A tryptophan in a loop near the C-terminus is the landmark of this site on an immunoglobulin-like domain-containing protein from Priestia. The structures here are computed, and every statement about binding rests on calculation rather than experiment.

Target: MNTDGGTITLSAVSKKYDKTQFGFFVIQNNSTHTLTIPYENTADHLKDGKWYEVMLNGLEFPDKNVTLKPGKSFKQDIATPNYKVGKYRFVQHFKDENGKEYVLAAPFEIVWPSLKNVLGQFD

Starting 79-residue minibinder: KKKLPPPAPEIKFKGLKNYSKKEAEKIIRKSIDIAVEIVKEFGIEDKATFEKEGVIYDIEKTKDENGQTVYPVIIEPLN

Here is the predicted structure of the unmutated complex.
Amino acid sequence: MNTDGGTITLSAVSKKYDKTQFGFFVIQNNSTHTLTIPYENTADHLKDGKWYEVMLNGLEFPDKNVTLKPGKSFKQDIATPNYKVGKYRFVQHFKDENGKEYVLAAPFEIVWPSLKNVLGQFD
Amino acid sequence: KKKLPPPAPEIKFKGLKNYSKKEAEKIIRKSIDIAVEIVKEFGIEDKATFEKEGVIYDIEKTKDENGQTVYPVIIEPLN
Repeated sequence: MNTDGGTITLSAVSKKYDKTQFGFFVIQNNSTHTLTIPYENTADHLKDGKWYEVMLNGLEFPDKNVTLKPGKSFKQDIATPNYKVGKYRFVQHFKDENGKEYVLAAPFEIVWPSLKNVLGQFD
Repeated sequence: KKKLPPPAPEIKFKGLKNYSKKEAEKIIRKSIDIAVEIVKEFGIEDKATFEKEGVIYDIEKTKDENGQTVYPVIIEPLN
């Protein structure tokens, strides 16, 4: 995402995660803005060309914010075992020092672990 | 008043080498969902072992490098 002071990006550390590993997502602040990023995040499930917000029982986040200064990054996670296999996008809302609101999304996929990878966990 | 995300297992498998590909995949998929449910009801113990439908679940409640509670789970089918 381009701003008047540089770029802010959200990316998945991997495009795919199996259900034995957590998903990780990085927000990189390459802008001149200071960002306020809540720990609260969401994911949307892709079904039939449409996005549906995932609703997990008991899913709540700390009522906290991260201050992300220019040049810094912040990593979020998703507990993939709580999600069905499928295609998703990680969604993060945040604000800058002027109160301007932003939303970024990063696509990712949750898959069943392969037998090869499972056997490689224990030799 | 502070709410927390639901707990989730960090899963590893043992003892699948002696199973056919089809049977091992069946075990993997079913046991992951069972482990998710076991962790949701995990009590105050630091460790526990559960057996369900011929599969052993060795569960530890511990903390990661950031102080967040995590549940390493080792899943091993009985022969």

The binder's N-terminal loop lies along target Leu59 and Glu60, its first strand passes target Thr20, Phe22 and Pro81, and its first helix covers target Lys19, Trp112 and Leu115. All mutations are in the binder, and each mutant is compared with the parent, the best design so far.

The first mutant changes Leu4 to Ile, in the N-terminal loop, where the leucine grazes target Gly58 and Glu60. It scores level with the parent and is not kept. The isoleucine rests against target Glu60, Phe61 and Pro62, but the closer contact brings no predicted benefit.

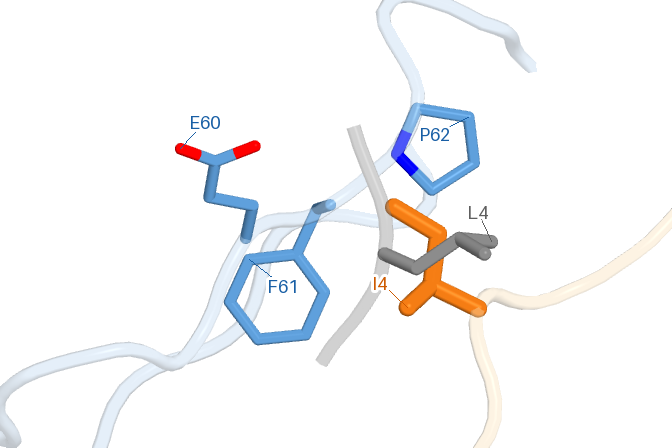
Leu4 to Ile near target Glu60, Phe61 and Pro62, with the old binder overlaid on the new pose, the old side chain gray, the new one orange and target residues blue. These views use one predicted model apiece and draw its polar contacts as dashes; a bond that most other predictions lack is treated as absent in the text.

Next, Pro7 to Phe comes with Lys21 to Glu. The loop proline brushes target Asn82, and the helix lysine leans on target Leu115. Predicted affinity rises, and this becomes the parent. Both new residues keep those same contacts, while binder Ala8 and Glu10 ease away from target Phe22. The contacts don't explain the gain, and this mutant cannot tell us which mutation is responsible.

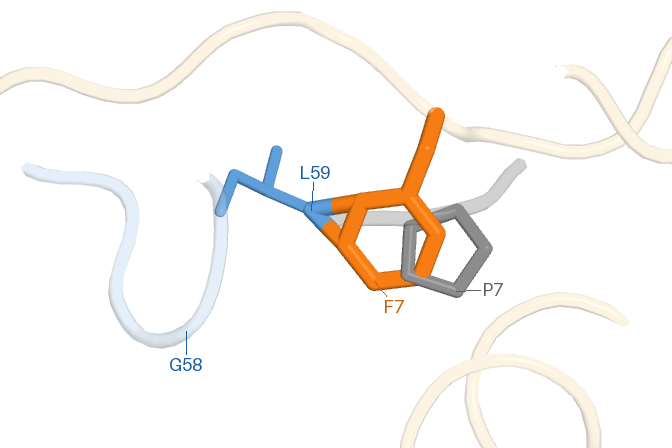
Pro7 to Phe, with target Gly58 and Leu59.

Leu4 to Ile is tried on this parent, whose leucine lies against target Leu56, Gly58 and Leu59. The modelled interaction is about as strong as before, so the parent stays. Ile4 retains only target Gly58, suggesting that the other contacts count for little here.

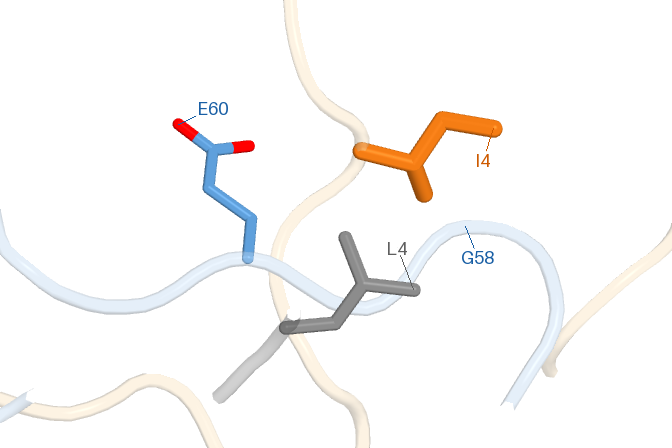
Leu4 to Ile near target Gly58 and Glu60, with the old binder overlaid on the new pose.

Arg29 to Tyr alters a helix residue that sits against target Trp112. The mutant scores below the parent. Tyrosine still meets the tryptophan, so the cause is unclear, though a flexible, positively charged chain may suit the indole better than a rigid ring does.

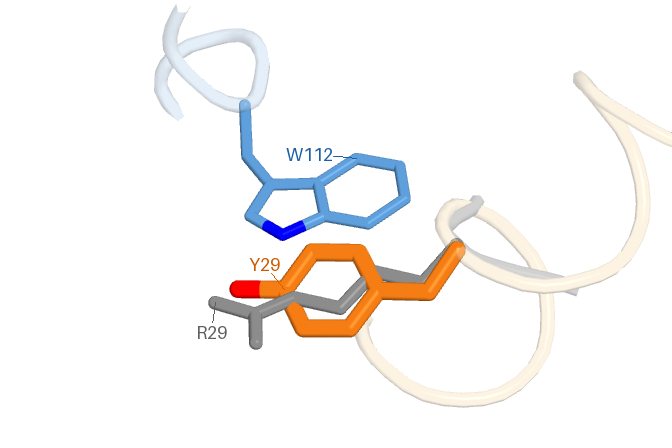
Arg29 to Tyr beside target Trp112.

Leu4 to Ile is then paired with Arg29 to Lys. The leucine touches target Leu56, Gly58 and Leu59, and the arginine target Trp112. Predicted affinity hardly moves, and neither is kept. Ile4 only skims target Asn57, Gly58 and Leu59, while Lys29 stays on the tryptophan, plausibly doing the arginine's job.

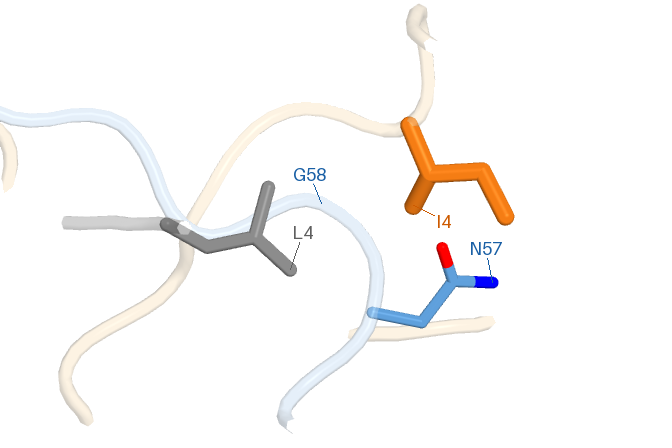
Leu4 to Ile near target Asn57 and Gly58, with the old binder overlaid on the new pose.

In the first strand, Ala8 to Ile enlarges a residue in light contact with target Phe22 and Pro81. The modelled interaction gets weaker. Ile8 settles on target Pro81 and binder Phe7 reaches target Ala79, but binder residues 12 to 14 lose contacts with target Gln121 and Phe122, including a backbone hydrogen bond. The extra bulk seems to disturb the strand farther along.

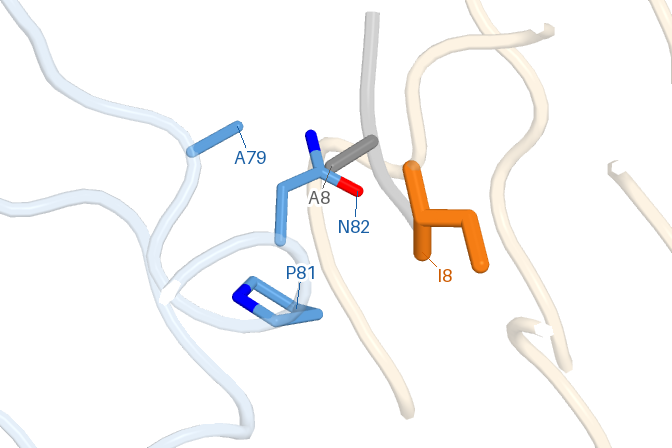
Ala8 to Ile, with target Ala79, Pro81 and Asn82.

Pro9 to Leu changes the next strand residue, which only just reaches target Thr20. This mutant scores above the parent and replaces it. The pose shifts: Leu9 makes a backbone-to-backbone hydrogen bond with target Thr20 and nestles against target Pro81. Binder Ile11 gives up those same interactions, and binder Ile28 leaves target Pro113. Meanwhile the binder's loop gains contacts with target Gly58 and Phe61, including a backbone bond from Leu4 to the glycine. Leucine has the backbone NH that proline lacks, which may help, as may the fit of its side chain.

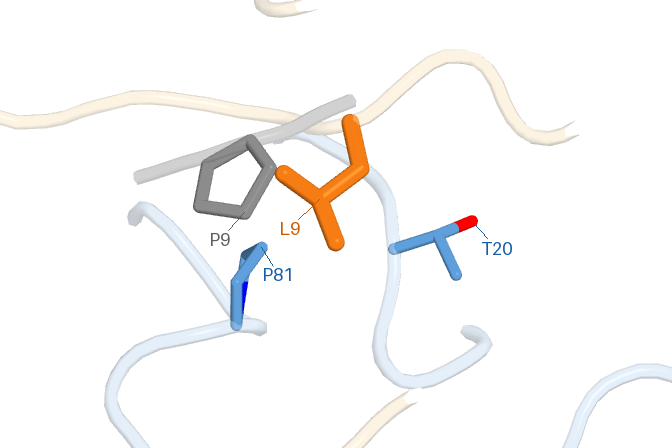
Pro9 to Leu, with target Thr20 and Pro81.

Ala8 to Tyr puts a ring where the methyl group now fits against target Gln21 and Phe22. Predicted affinity falls sharply. The tyrosine contacts target Phe22, Asp77 and Ile78 and hydrogen-bonds to the backbone of target Gly23 and Ile78. However, binder Leu9 loses its bond to target Thr20, and binder Ile32 comes off target Thr20 and Trp112. Making room for the ring apparently costs more than its new contacts repay.

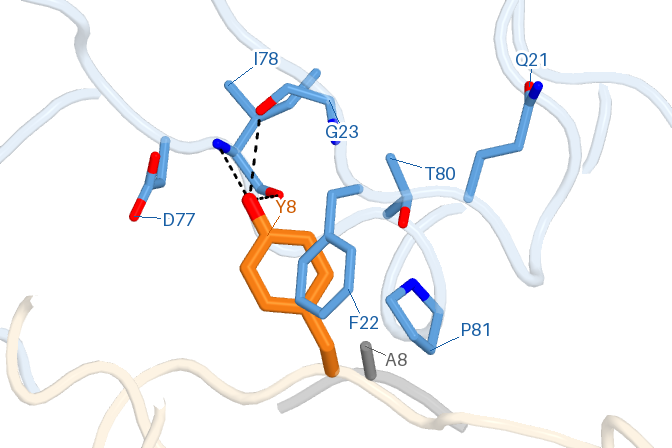
Ala8 to Tyr among target Gln21, Phe22, Gly23, Asp77 and Ile78.

Pro5 to Met replaces a loop residue at the fringe of target Leu59 and Glu60. The result scores below the parent. Methionine finds no stable partner, binder Leu4 loses its backbone bond to target Glu60, and binder Lys3 and Pro6 lose target Gly58 and Phe61, respectively. Proline's stiffness probably holds its neighbours in place.

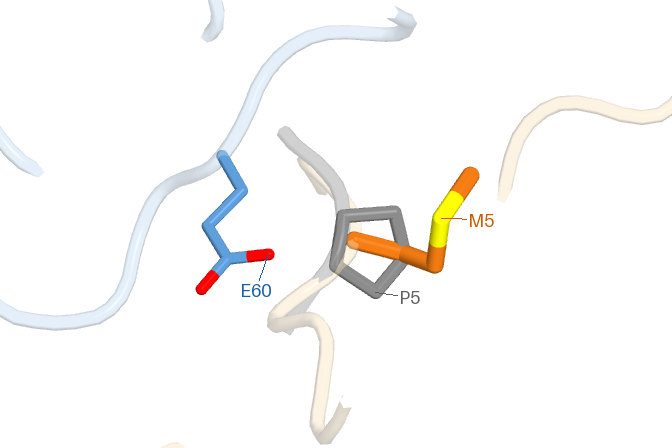
Pro5 to Met near target Glu60.

Ala8 to Leu and Phe13 to Glu are made together in the strand, where the alanine touches target Gln21 and Phe22 and the phenylalanine target Val118. The modelled interaction gets much weaker, and no reliable pose emerges. Crowding at position 8 or a charge against the valine could be responsible, but the two can't be separated.

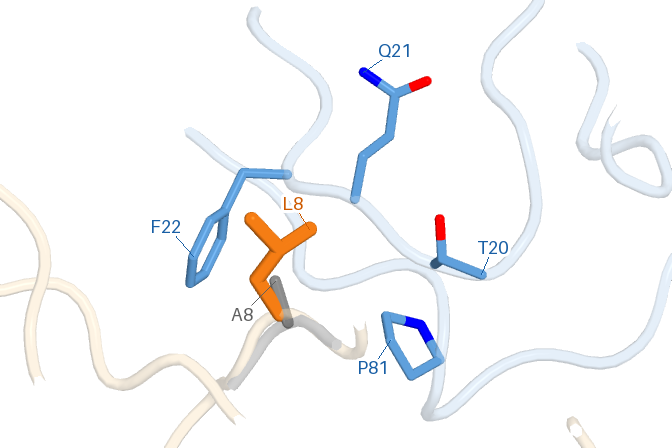
Ala8 to Leu, overlaid on the parent's pose, with target Thr20, Gln21, Phe22 and Pro81.

Arg29 to Lys is now made alone, with the arginine still against target Trp112. Predicted affinity holds steady, and arginine stays. Lysine keeps the contact, consistent with either long cationic side chain suiting the ring.

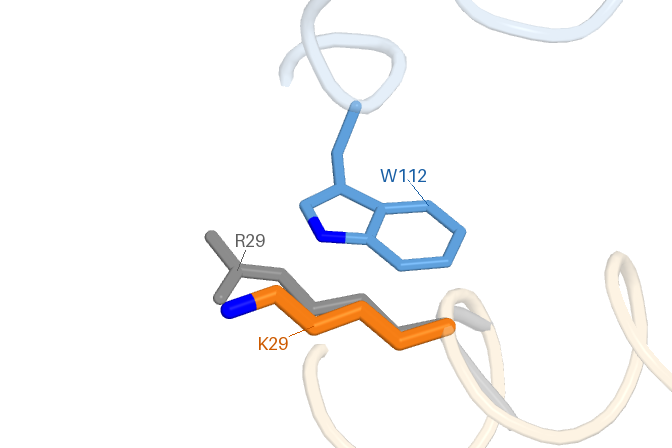
Arg29 to Lys beside target Trp112.

Val36 to Ile adds a carbon to a helix residue resting on target Pro81. The mutant ties with the parent and is set aside. Ile36 also reaches target Lys19, while binder Phe7 loses target Leu59. There appears to be room for the larger residue, but no net reward.

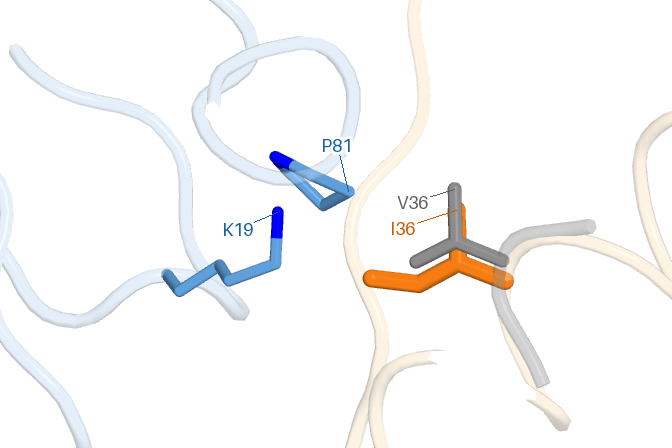
Val36 to Ile, with target Lys19 and Pro81.

Asp33 to Arg reverses the charge of a helix residue that forms a salt bridge with target Lys19. It scores far below the parent. The arginine merely grazes target Trp112, and the bridge is gone. The likely cause is trading an attraction for a like charge near the lysine.

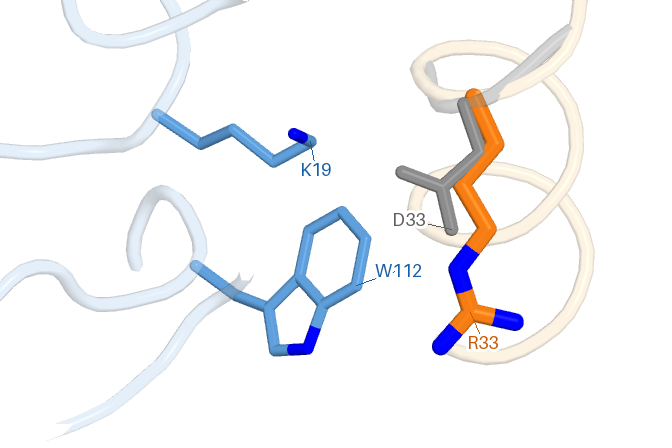
Asp33 to Arg, with target Lys19 and Trp112.

Leu4 to Ile returns, now with the leucine's backbone hydrogen-bonded to that of target Gly58 and Glu60. Predicted affinity rises, making this the parent. Ile4 keeps those bonds, and binder Lys3 gains contact with target Leu59. Beta-branched residues favor an extended backbone, which may pay off only once the loop is paired this way. That would explain why the same mutation is neutral in earlier parents.

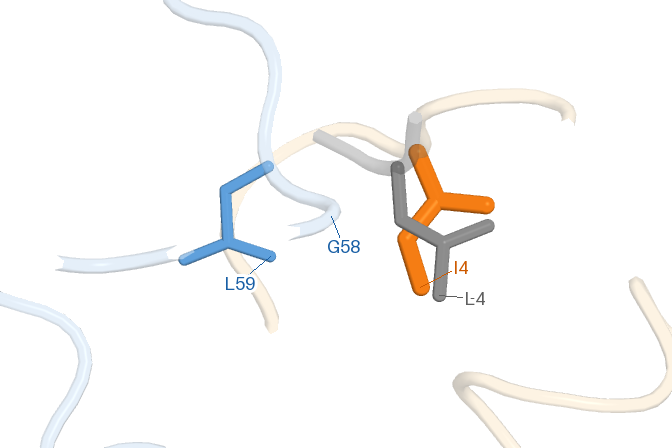
Leu4 to Ile, with target Gly58 and Leu59.

Leu9 to Val shortens the strand residue that bonds to target Thr20 and touches target Pro81. The modelled interaction becomes far weaker. Valine still meets the proline, but the Thr20 bond reverts to binder Ile11. Binder Ile4 loses its bond to target Gly58, and binder Phe7 and Ala8 lose target Leu59 and Gln21. Valine has a backbone NH too, so leucine's shape or reach seems necessary for this alignment.

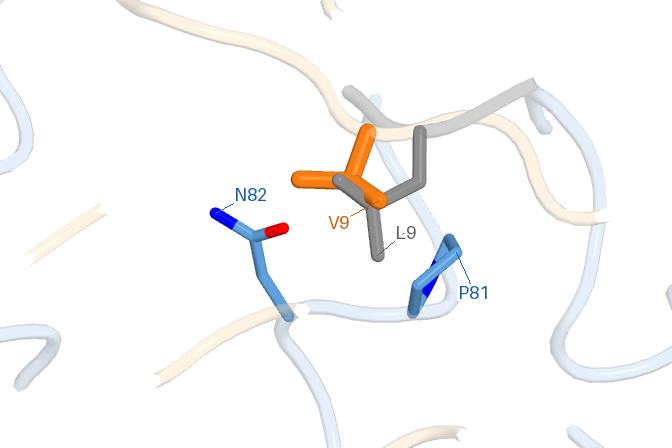
Leu9 to Val near target Pro81 and Asn82, with the old binder overlaid on the new pose.

Arg29 to Lys is repeated on the Ile4 parent, again at the contact with target Trp112. The two score about the same, so the parent stands. Lysine holds the tryptophan as before, and a contact with target Phe122 passes from binder Leu16 to Lys12, apparently an even trade.

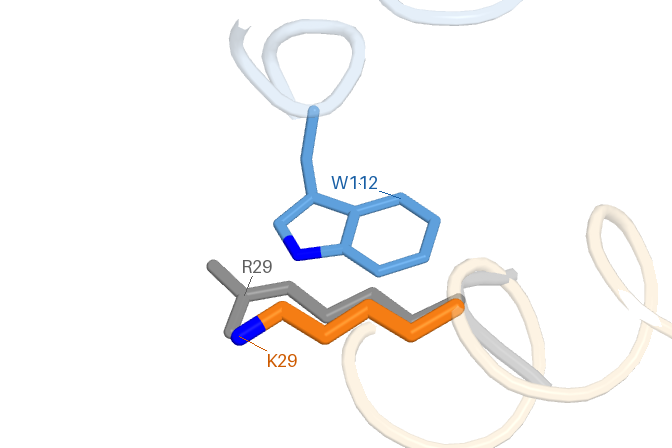
Arg29 to Lys next to target Trp112.

Leu9 to Tyr is combined with Ile32 to Phe. The leucine engages target Thr20 and Pro81, and the helix isoleucine sits among target Lys19, Thr20, Trp112 and Pro113. Predicted affinity falls steeply, and the binder can't be placed with confidence. Larger rings may overfill this region, though either mutation could be to blame.

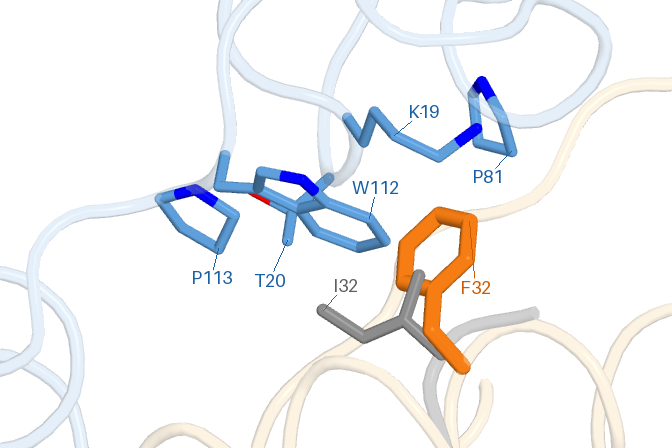
Ile32 to Phe, with target Lys19, Thr20, Pro81, Trp112 and Pro113.

Glu21 to Lys restores the original helix residue where the glutamate lies against target Leu115 and Leu119. The modelled interaction is essentially unchanged, and glutamate stays. Lysine touches only Leu115 on the target. Charge seems unimportant here, which hints that Phe7 drives the earlier paired gain, although the pose has since shifted.

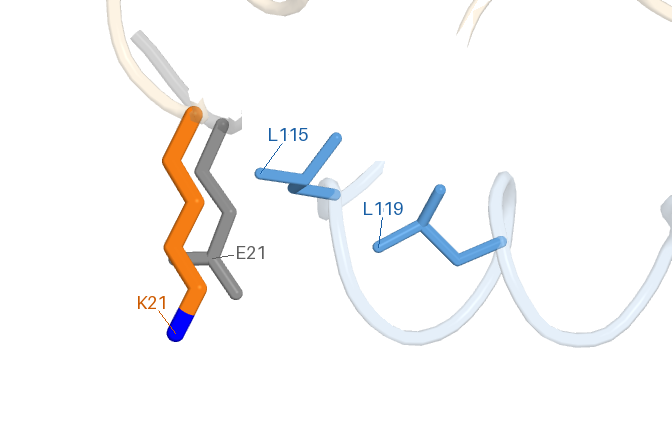
Glu21 to Lys, with target Leu115 and Leu119.

The best design overall carries Leu4 to Ile, Pro7 to Phe, Pro9 to Leu and Lys21 to Glu. It scores far above the start, and its interface is confidently predicted.

Final sequence: KKKIPPFALEIKFKGLKNYSEKEAEKIIRKSIDIAVEIVKEFGIEDKATFEKEGVIYDIEKTKDENGQTVYPVIIEPLN

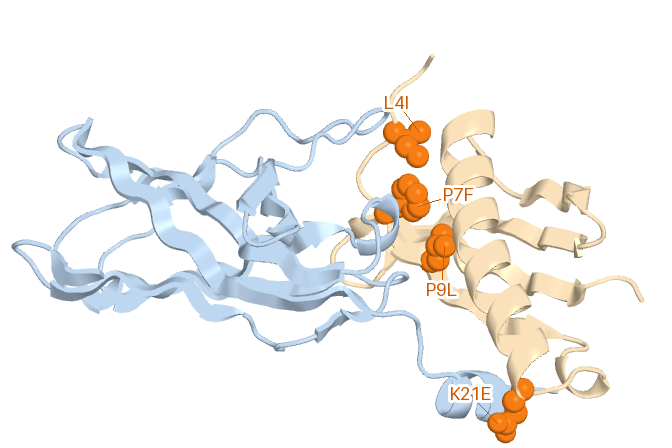
The final complex, with the target pale blue, the binder pale orange and side chains that differ from the start as orange spheres.

For this target, the predictions favor backbone pairing supported by well-fitting side chains. The binder's loop pairs with target Gly58 and Glu60, doing best with isoleucine at 4 and proline at 5, while binder Phe7 covers target Leu59. The strand wants a small residue at 8 against target Gln21 and Phe22, and leucine at 9 to meet target Thr20 and Pro81. On the helix, the predictions favor aspartate at 33 for target Lys19, and arginine or lysine at 29 for target Trp112. Binder Phe13 and Ile32 make hydrophobic contacts that look worth keeping, though neither is mutated alone. Position 21 accepts glutamate or lysine, and 36 valine or isoleucine.

By the same predictions, avoid bulk at 8, valine or proline at 9, methionine at 5, tyrosine at 29 and a positive charge at 33, and be wary of any new side-chain contact that comes at the cost of backbone pairing.